Swapping side chains on a minibinder for a Sphingomonas peptidase

The target was a protein from Sphingomonas annotated as Peptidase M4, possibly just one domain of it. Its site spanned a strand, a proline-rich loop and a neighboring helix, and the binder was a helical design of 66 residues. All the structures and binding effects here were computed, and none was measured.

Target sequence: MKPHILLPLLALSGALLPTAASAAPKPKLTMAQARAIALKRAPGAIKDAEYEHEGRGWRFSFDILQGKRIHEIGVDAMTGAIVEDKYEALDSKD

Starting binder: QLPKEERRVRKERFVREFRAELRRSRAPGLSVRERFLQFARANPGFGIAESDFYQFEEEIREVARQ

Computed backbone of the complex, before any changes:
């Protein structure tokens, strides 16, 4: 009847498995590297830049103003691949 | 849940305050990331996630090098 050794194992199972939903890995790209990739794809003025989890992975997400449109570019934080490339309308017409 | 723009403004305000804390004080033995997370825990109303460090890392480390 000596269960004291089991306490470290219980803490291990609860503490060392970071929750995948909220854990943020260190990206392999810097924000600056991801920004350069995004601007090469979509030249313009960056209005917003975020590091976020979307779909199956972590990405740097850029909103780039090109004339009257926002071009949304997502750069995979681990590979540098373009994983989002779409347009949205500006919301300030009234 | 706050609108996206309001969440962004709160995070930017948090980062400005954290940068001021870095200029005002030194904490030997803690990494810049550890200090960021500690400051976020002390100021929970800003809605800071651990991932936000990597979003703002460049400007945070710029101050820490000074």
């Amino acid at each position: 009847m000596k269960p004291h050794i089991l306490l470290p194992l219980l803490a291990l199972s609860g503490a060392l498995l970071p929750t995948a939903a909220s854990a943020a890995p260190k990206p392999k790209l810097t924000m600056a590297q991801a920004r350069a990739i995004a601007l090469k794809r979509a030249p313009g003025a960056i209005k917003d830049a975020e590091y976020e989890h979307e779909g199956r992975g972590w990405r740097f997400s850029f909103d780039i103003l090109q004339g009257k449109r926002i071009h949304e570019i997502g750069v995979d934080a681990m590979t540098g691949a373009i994983v989002e490339d779409k347009y949205e309308a500006l919301d300030s017409k009234d | 849940q706050l609108p996206k723009e309001e969440r962004r403004v709160r995070k930017e305000r948090f980062v400005r305050e954290f940068r001021a804390e870095l200029r005002r004080s030194r904490a030997p033995g803690l990494s810049v990331r550890e200090r960021f997370l500690q400051f976020a825990r002390a100021n929970p109303g800003f809605g800071i996630a651990e991932s936000d460090f990597y979003q703002f890392e460049e400007e945070i480390r710029e101050v820490a090098r000074q």

At the start, the binder's third helix made most of the contacts. Its Ser51 lay against target Tyr51 and Trp58, Tyr54 against the loop, and Gln55 along the strand, while Glu58 paired with target Arg35. From the first helix, Arg8 paired with target Asp48. Each candidate carried one or two swaps and was compared with the parent, the best design up to that point.

The first candidate, E58R, reversed the charge of the binder glutamate that formed a salt bridge with target Arg35. Checked in silico, it looked like a downgrade. The arginine found no steady partner, plausibly because a positive side chain was unwelcome where an acid had fitted.

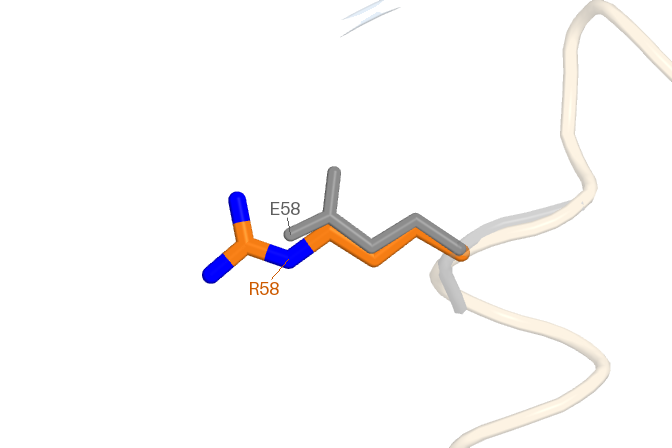
E58R, with the old side chain in gray and the new in orange; target residues are blue in these close-ups, but none is near enough to appear here. These views use one predicted model apiece and draw its polar contacts as dashes; the text counts only contacts that most of the models share.

K4D/Y54V changed binder Lys4, which grazed target Asp48, Glu50 and Asp63, and Tyr54, which nestled against target Pro25, Lys26, Pro27 and Tyr51. The binder bearing both was predicted to stick far worse than the parent. It had no reliable placement on the target. Putting an acid near acids or removing a large ring could each have hurt.

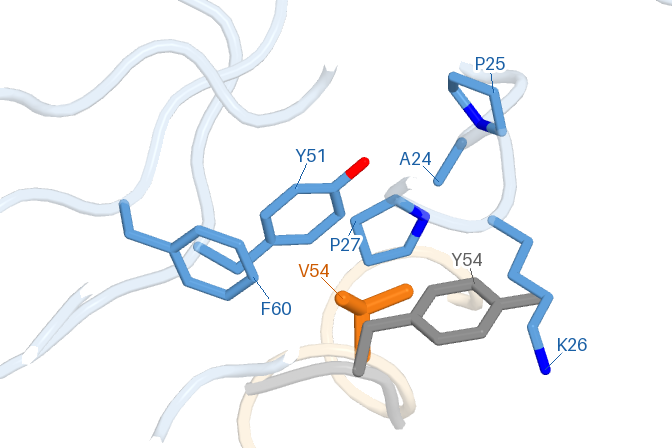
Y54V on the parent's pose, beside target Pro25, Lys26, Pro27 and Tyr51.

Y54I replaced the same tyrosine, on its own, with a branched hydrophobic residue. Judged against the parent, its predicted hold was far looser, and its position was uncertain. Prolines often stack against aromatic rings, and isoleucine probably could not supply that flat surface.

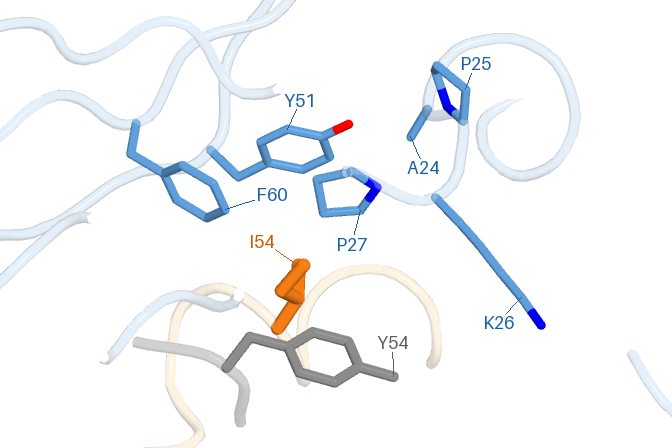
Y54I next to target Pro25, Lys26, Pro27 and Tyr51.

K4A/Y54V trimmed the lysine near the target's acids to alanine and again put valine in the tyrosine's place by the loop. By prediction, this left the binder attached far less tightly, with no dependable pose. Since both a neutral and an acidic residue at position 4 gave this result, the shared valine was the likelier cause.

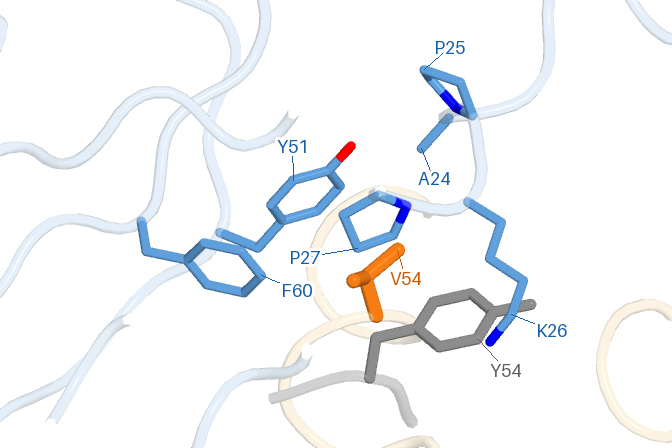
Y54V from K4A/Y54V, with target Pro25, Lys26, Pro27 and Tyr51.

Y54F kept the ring that lay against the loop and target Tyr51, removing only its hydroxyl. The computed verdict was worse binding, though the drop was smaller than with isoleucine. Even so, the binder could not be placed with confidence. Both ring and hydroxyl seemed to matter, although the contacts did not reveal the hydroxyl's role.

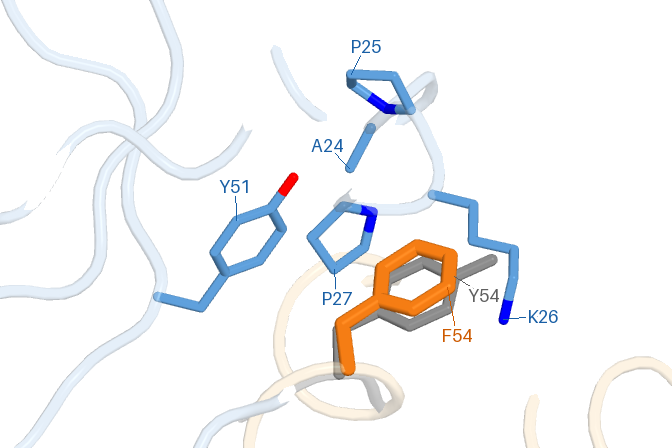
Y54F beside target Pro25, Lys26, Pro27 and Tyr51.

E57T/E58L removed two binder acids, one brushing target Lys26 and the other paired with target Arg35. The model estimated that this greatly diminished binding, and it gave no trustworthy pose. Losing negative charge near two basic residues was a plausible cause, but the swaps' shares could not be separated.

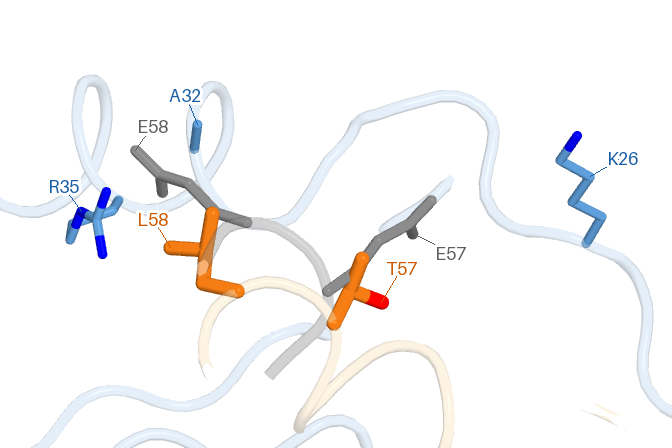
E57T/E58L near target Lys26, Ala32 and Arg35.

Y54L tried leucine in the tyrosine's spot between the proline-rich loop and target Tyr51. In silico, it was a large downgrade, again without a settled pose. Leucine suits helices well, so the trouble more likely lay in its fit against the target.

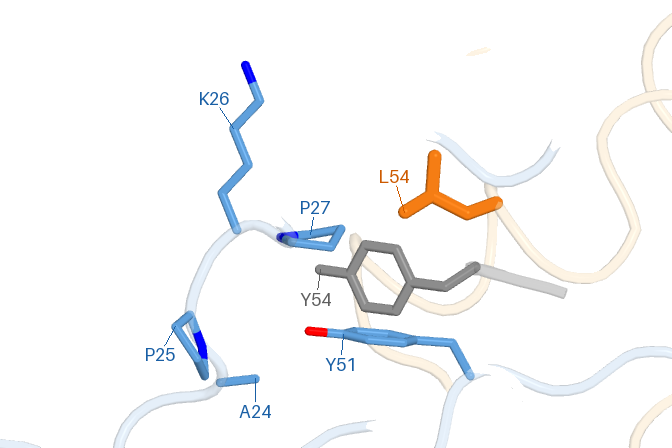
Y54L with target Pro25, Lys26, Pro27 and Tyr51.

Q55V replaced a binder glutamine that rested on target Glu50 and hydrogen-bonded to the backbone of target Tyr51. This binder was expected to stick better than the parent, and it became the new parent. The valine packed against target Met31, Ala49, Glu50, Tyr51 and Phe60. Elsewhere, binder Lys4 gained salt bridges to target Glu72 and Glu88, and binder Arg8 reached target Lys47, while binder Glu58 lost its bridge to Arg35. Covering a largely hydrophobic patch was apparently worth more than the polar bonds given up.

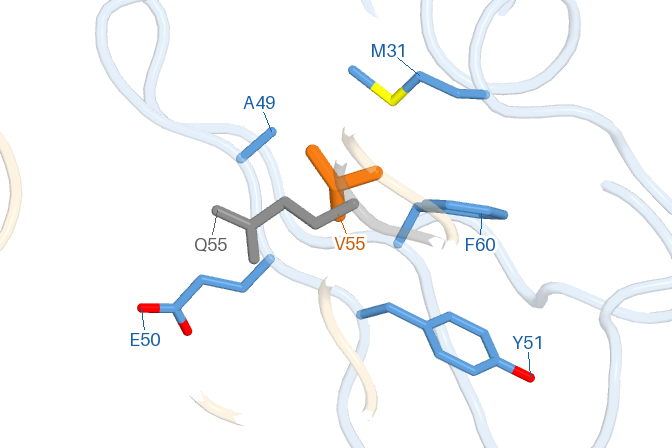
Q55V among target Met31, Ala49, Glu50, Tyr51 and Phe60.

E58F put a ring in place of the binder glutamate, which by now hydrogen-bonded to the backbone of target Ala32. Its modelled hold was far looser than the parent's. The phenylalanine made no lasting contact, the binder shifted, and its Val55 and Arg8 came away from target Met31 and Lys47, respectively. This spot seemed to call for a hydrogen-bond acceptor, which phenylalanine lacks.

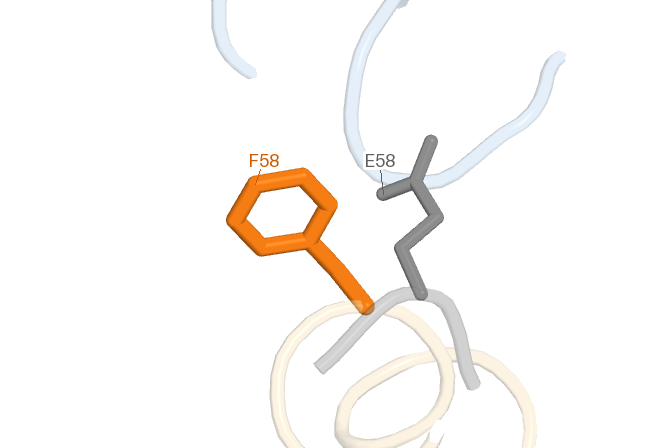
E58F, with the old binder overlaid on the new pose and no target residue close enough to draw.

R7Y changed a first-helix arginine that only skimmed target Glu50. The prediction was that it left the binder holding less tightly. The tyrosine did pack on target Lys47, Asp48 and Ala49, but the binder moved. Its Lys4 and Lys11 lost salt bridges to target Glu72 and Asp48, and its Arg8 left target Lys47. The new packing probably failed to repay those losses.

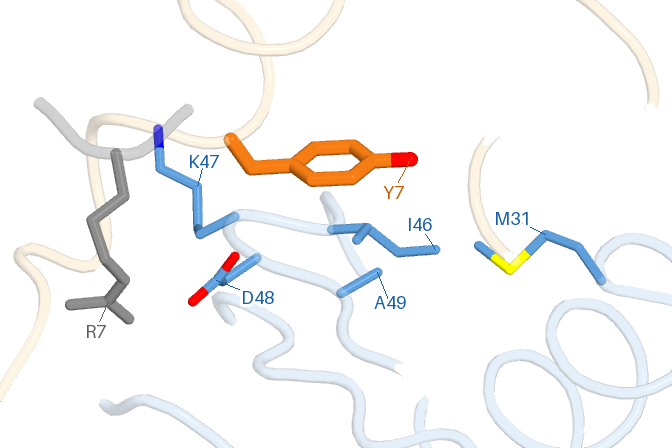
R7Y beside target Lys47, Asp48 and Ala49.

E50D/S51A shortened binder Glu50, which had no regular partner, and stripped the hydroxyl from binder Ser51, then hydrogen-bonded to the backbone of target Tyr51. The pair was computed to bind better and was carried forward. Asp50 touched target Ala23 and hydrogen-bonded to the backbone of Ala24, while Ala51 packed on target Tyr51. Binder Lys11 lost its bonds to target Asp48 and Ala49, and binder Arg8 lost touch with Lys47. The shorter acid may have been better placed for the loop, and alanine favors helices, but neither swap could claim the gain alone.

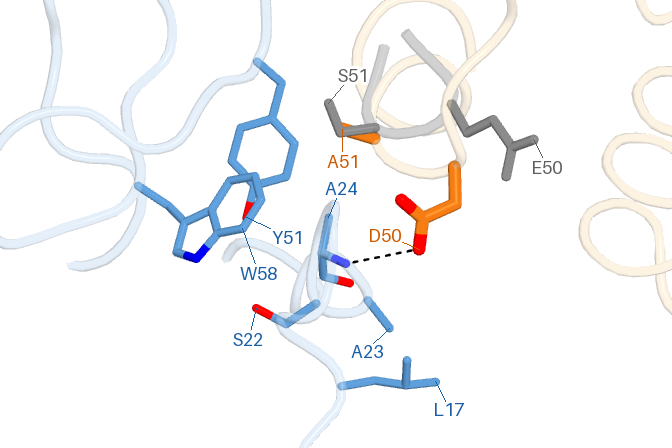
E50D/S51A with target Ala23, Ala24, Tyr51 and Trp58.

K11S/E58Q altered binder Lys11, now just grazing target Glu50, and binder Glu58, hydrogen-bonded to target Thr30 and the Ala32 backbone. The model estimated a large loss of binding. The serine had no stable contact and the glutamine only brushed Ala32. Binder Arg7 gained a salt bridge to target Asp48 as binder Arg8 left it. Glutamine is nearly glutamate's shape, so the missing charge was a reasonable suspect, though K11S may have contributed.

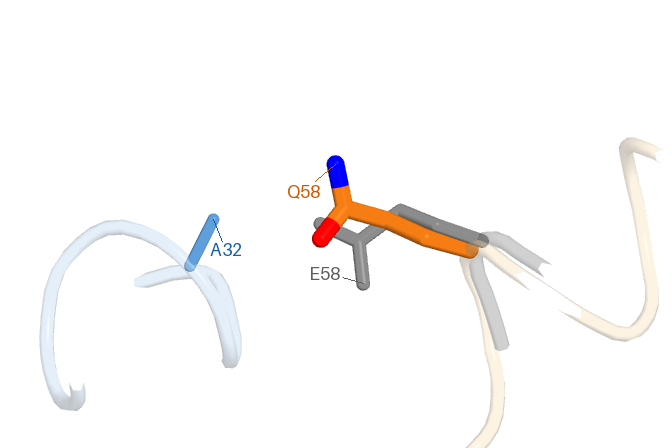
E58Q near target Ala32, with the old binder overlaid on the new pose.

R19K/F56Y made conservative changes at two binder positions with no steady contact with the target. Checked in silico, it looked like an upgrade, and it took over as parent. The pose shifted, yet neither new residue engaged the target. The contacts did not explain the gain.

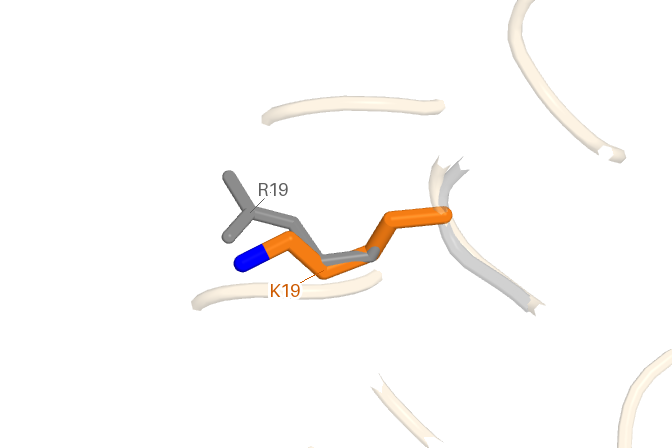
R19K, with the old binder overlaid on the new pose and no target residue in drawing range.

A42Q/V55Q changed binder Ala42, which had no lasting target contact, and returned glutamine to position 55, where valine covered target Met31, Ala49, Glu50 and Tyr51. This binder was predicted to stick worse than the parent. Gln42 found no partner, while Gln55 rested on target Glu50 and bonded to the backbones of Ala49 and Tyr51, leaving Met31. In the shifted pose, binder Ala51 reached target Trp58, but Lys4, Arg7 and Arg8 each lost a contact. The result agreed with the earlier preference for valine, although A42Q came along with it.

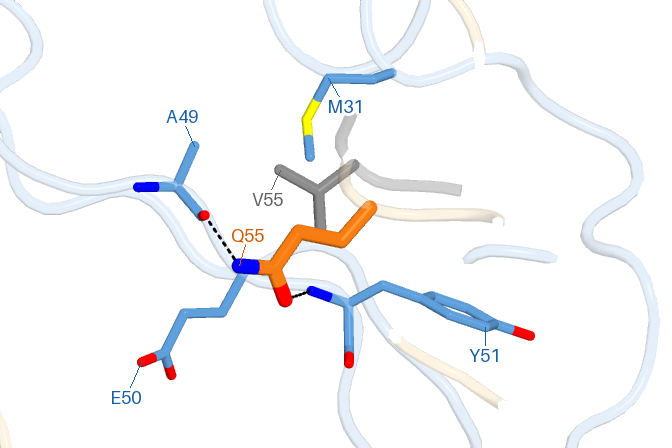
V55Q with target Met31, Ala49, Glu50 and Tyr51.

E17Q/I48R swapped a first-helix acid and a loop isoleucine of the binder, neither in regular contact with the target. Against the parent, its computed hold was looser. The new residues also stayed unengaged, but the binder moved. Its Lys11 paired with target Glu50, while its Lys4 and Arg8 lost target Asp48 and Lys47. Any effect was presumably indirect.

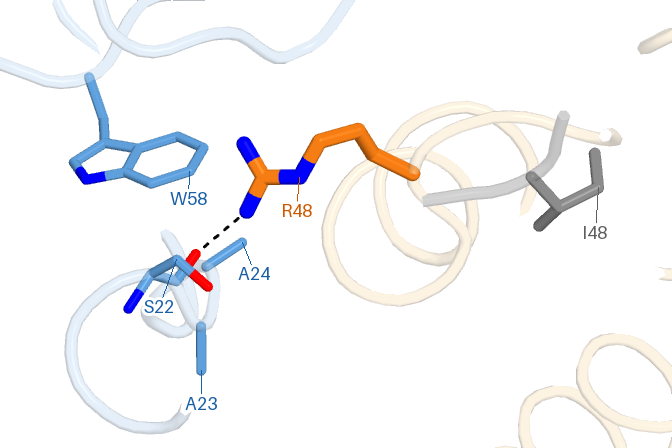
I48R near target Ser22, Ala23, Ala24 and Trp58, with the old binder overlaid on the new pose.

D50K reversed the charge of the binder aspartate bonded to the backbone of target Ala24. It was expected to leave the binder less tightly bound. The lysine held no steady contact and the pose shifted. Aspartate can accept a hydrogen bond from a backbone NH and lysine's side chain cannot, which likely accounted for the loss.

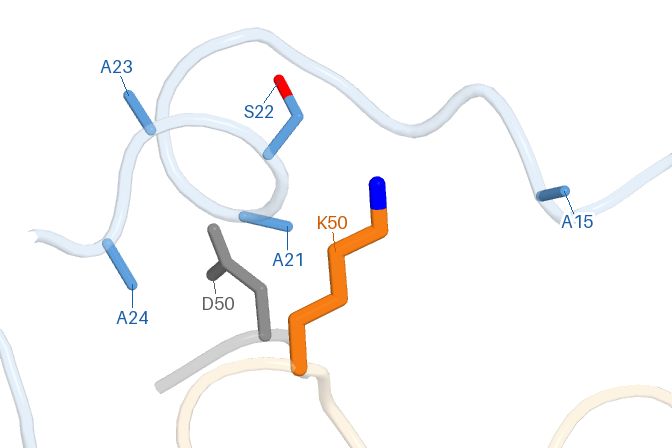
D50K beside target Ser22, Ala23 and Ala24.

Y54A/E57D cut the binder tyrosine on the proline-rich loop down to a methyl group and shortened the acid that skimmed target Lys26. The computed call was far worse binding, with no credible pose. Given the other results at position 54, losing the ring was the probable cause.

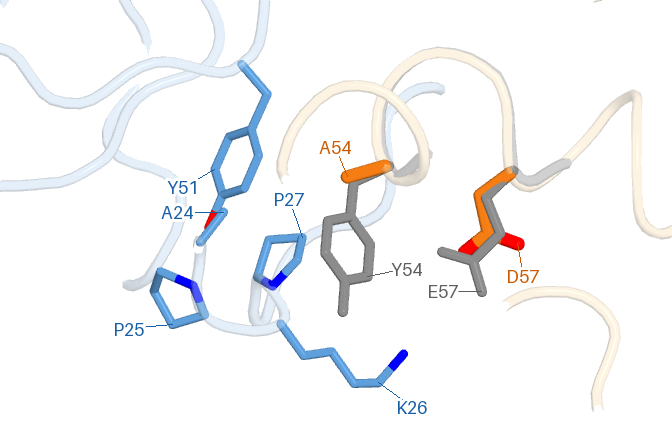
Y54A/E57D on the parent's pose, with target Pro25, Lys26, Pro27 and Tyr51.

The best design overall carried Q55V, E50D/S51A and R19K/F56Y. It was predicted to bind far better than the starting binder, with a confidently modelled interface.

Final binder: QLPKEERRVRKERFVREFKAELRRSRAPGLSVRERFLQFARANPGFGIADADFYVYEEEIREVARQ

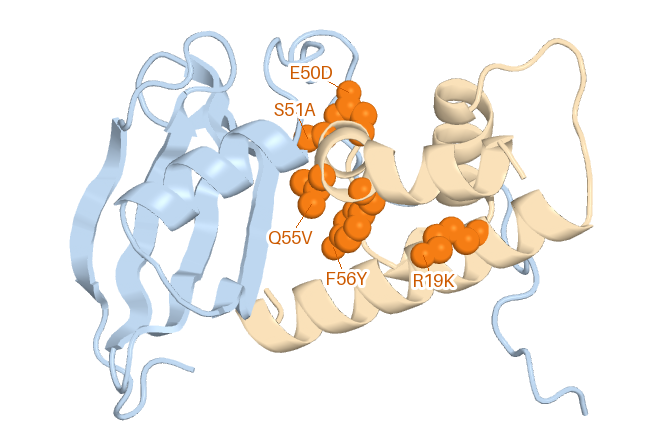
The final complex, with the target in pale blue, the binder in pale orange and the changed side chains as orange spheres.

The predictions favored a third helix with a packed center and an acid at either side. Binder position 54 wanted tyrosine against target Pro25, Lys26, Pro27 and Tyr51, and position 55 did best with a compact hydrophobic valine over target Met31 and the strand. Aspartate at 50 held the backbone of target Ala24, with a small alanine at 51 against target Tyr51, while glutamate at 58 held target Thr30 and Ala32. On the first helix, basic Lys4, Arg7 and Arg8 suited the patch around target Asp48, Glu50 and Asp63. The predictions argued against replacing Tyr54, even with phenylalanine, against giving up the acids at 50 and 58, and against trading Arg7 for an aromatic ring.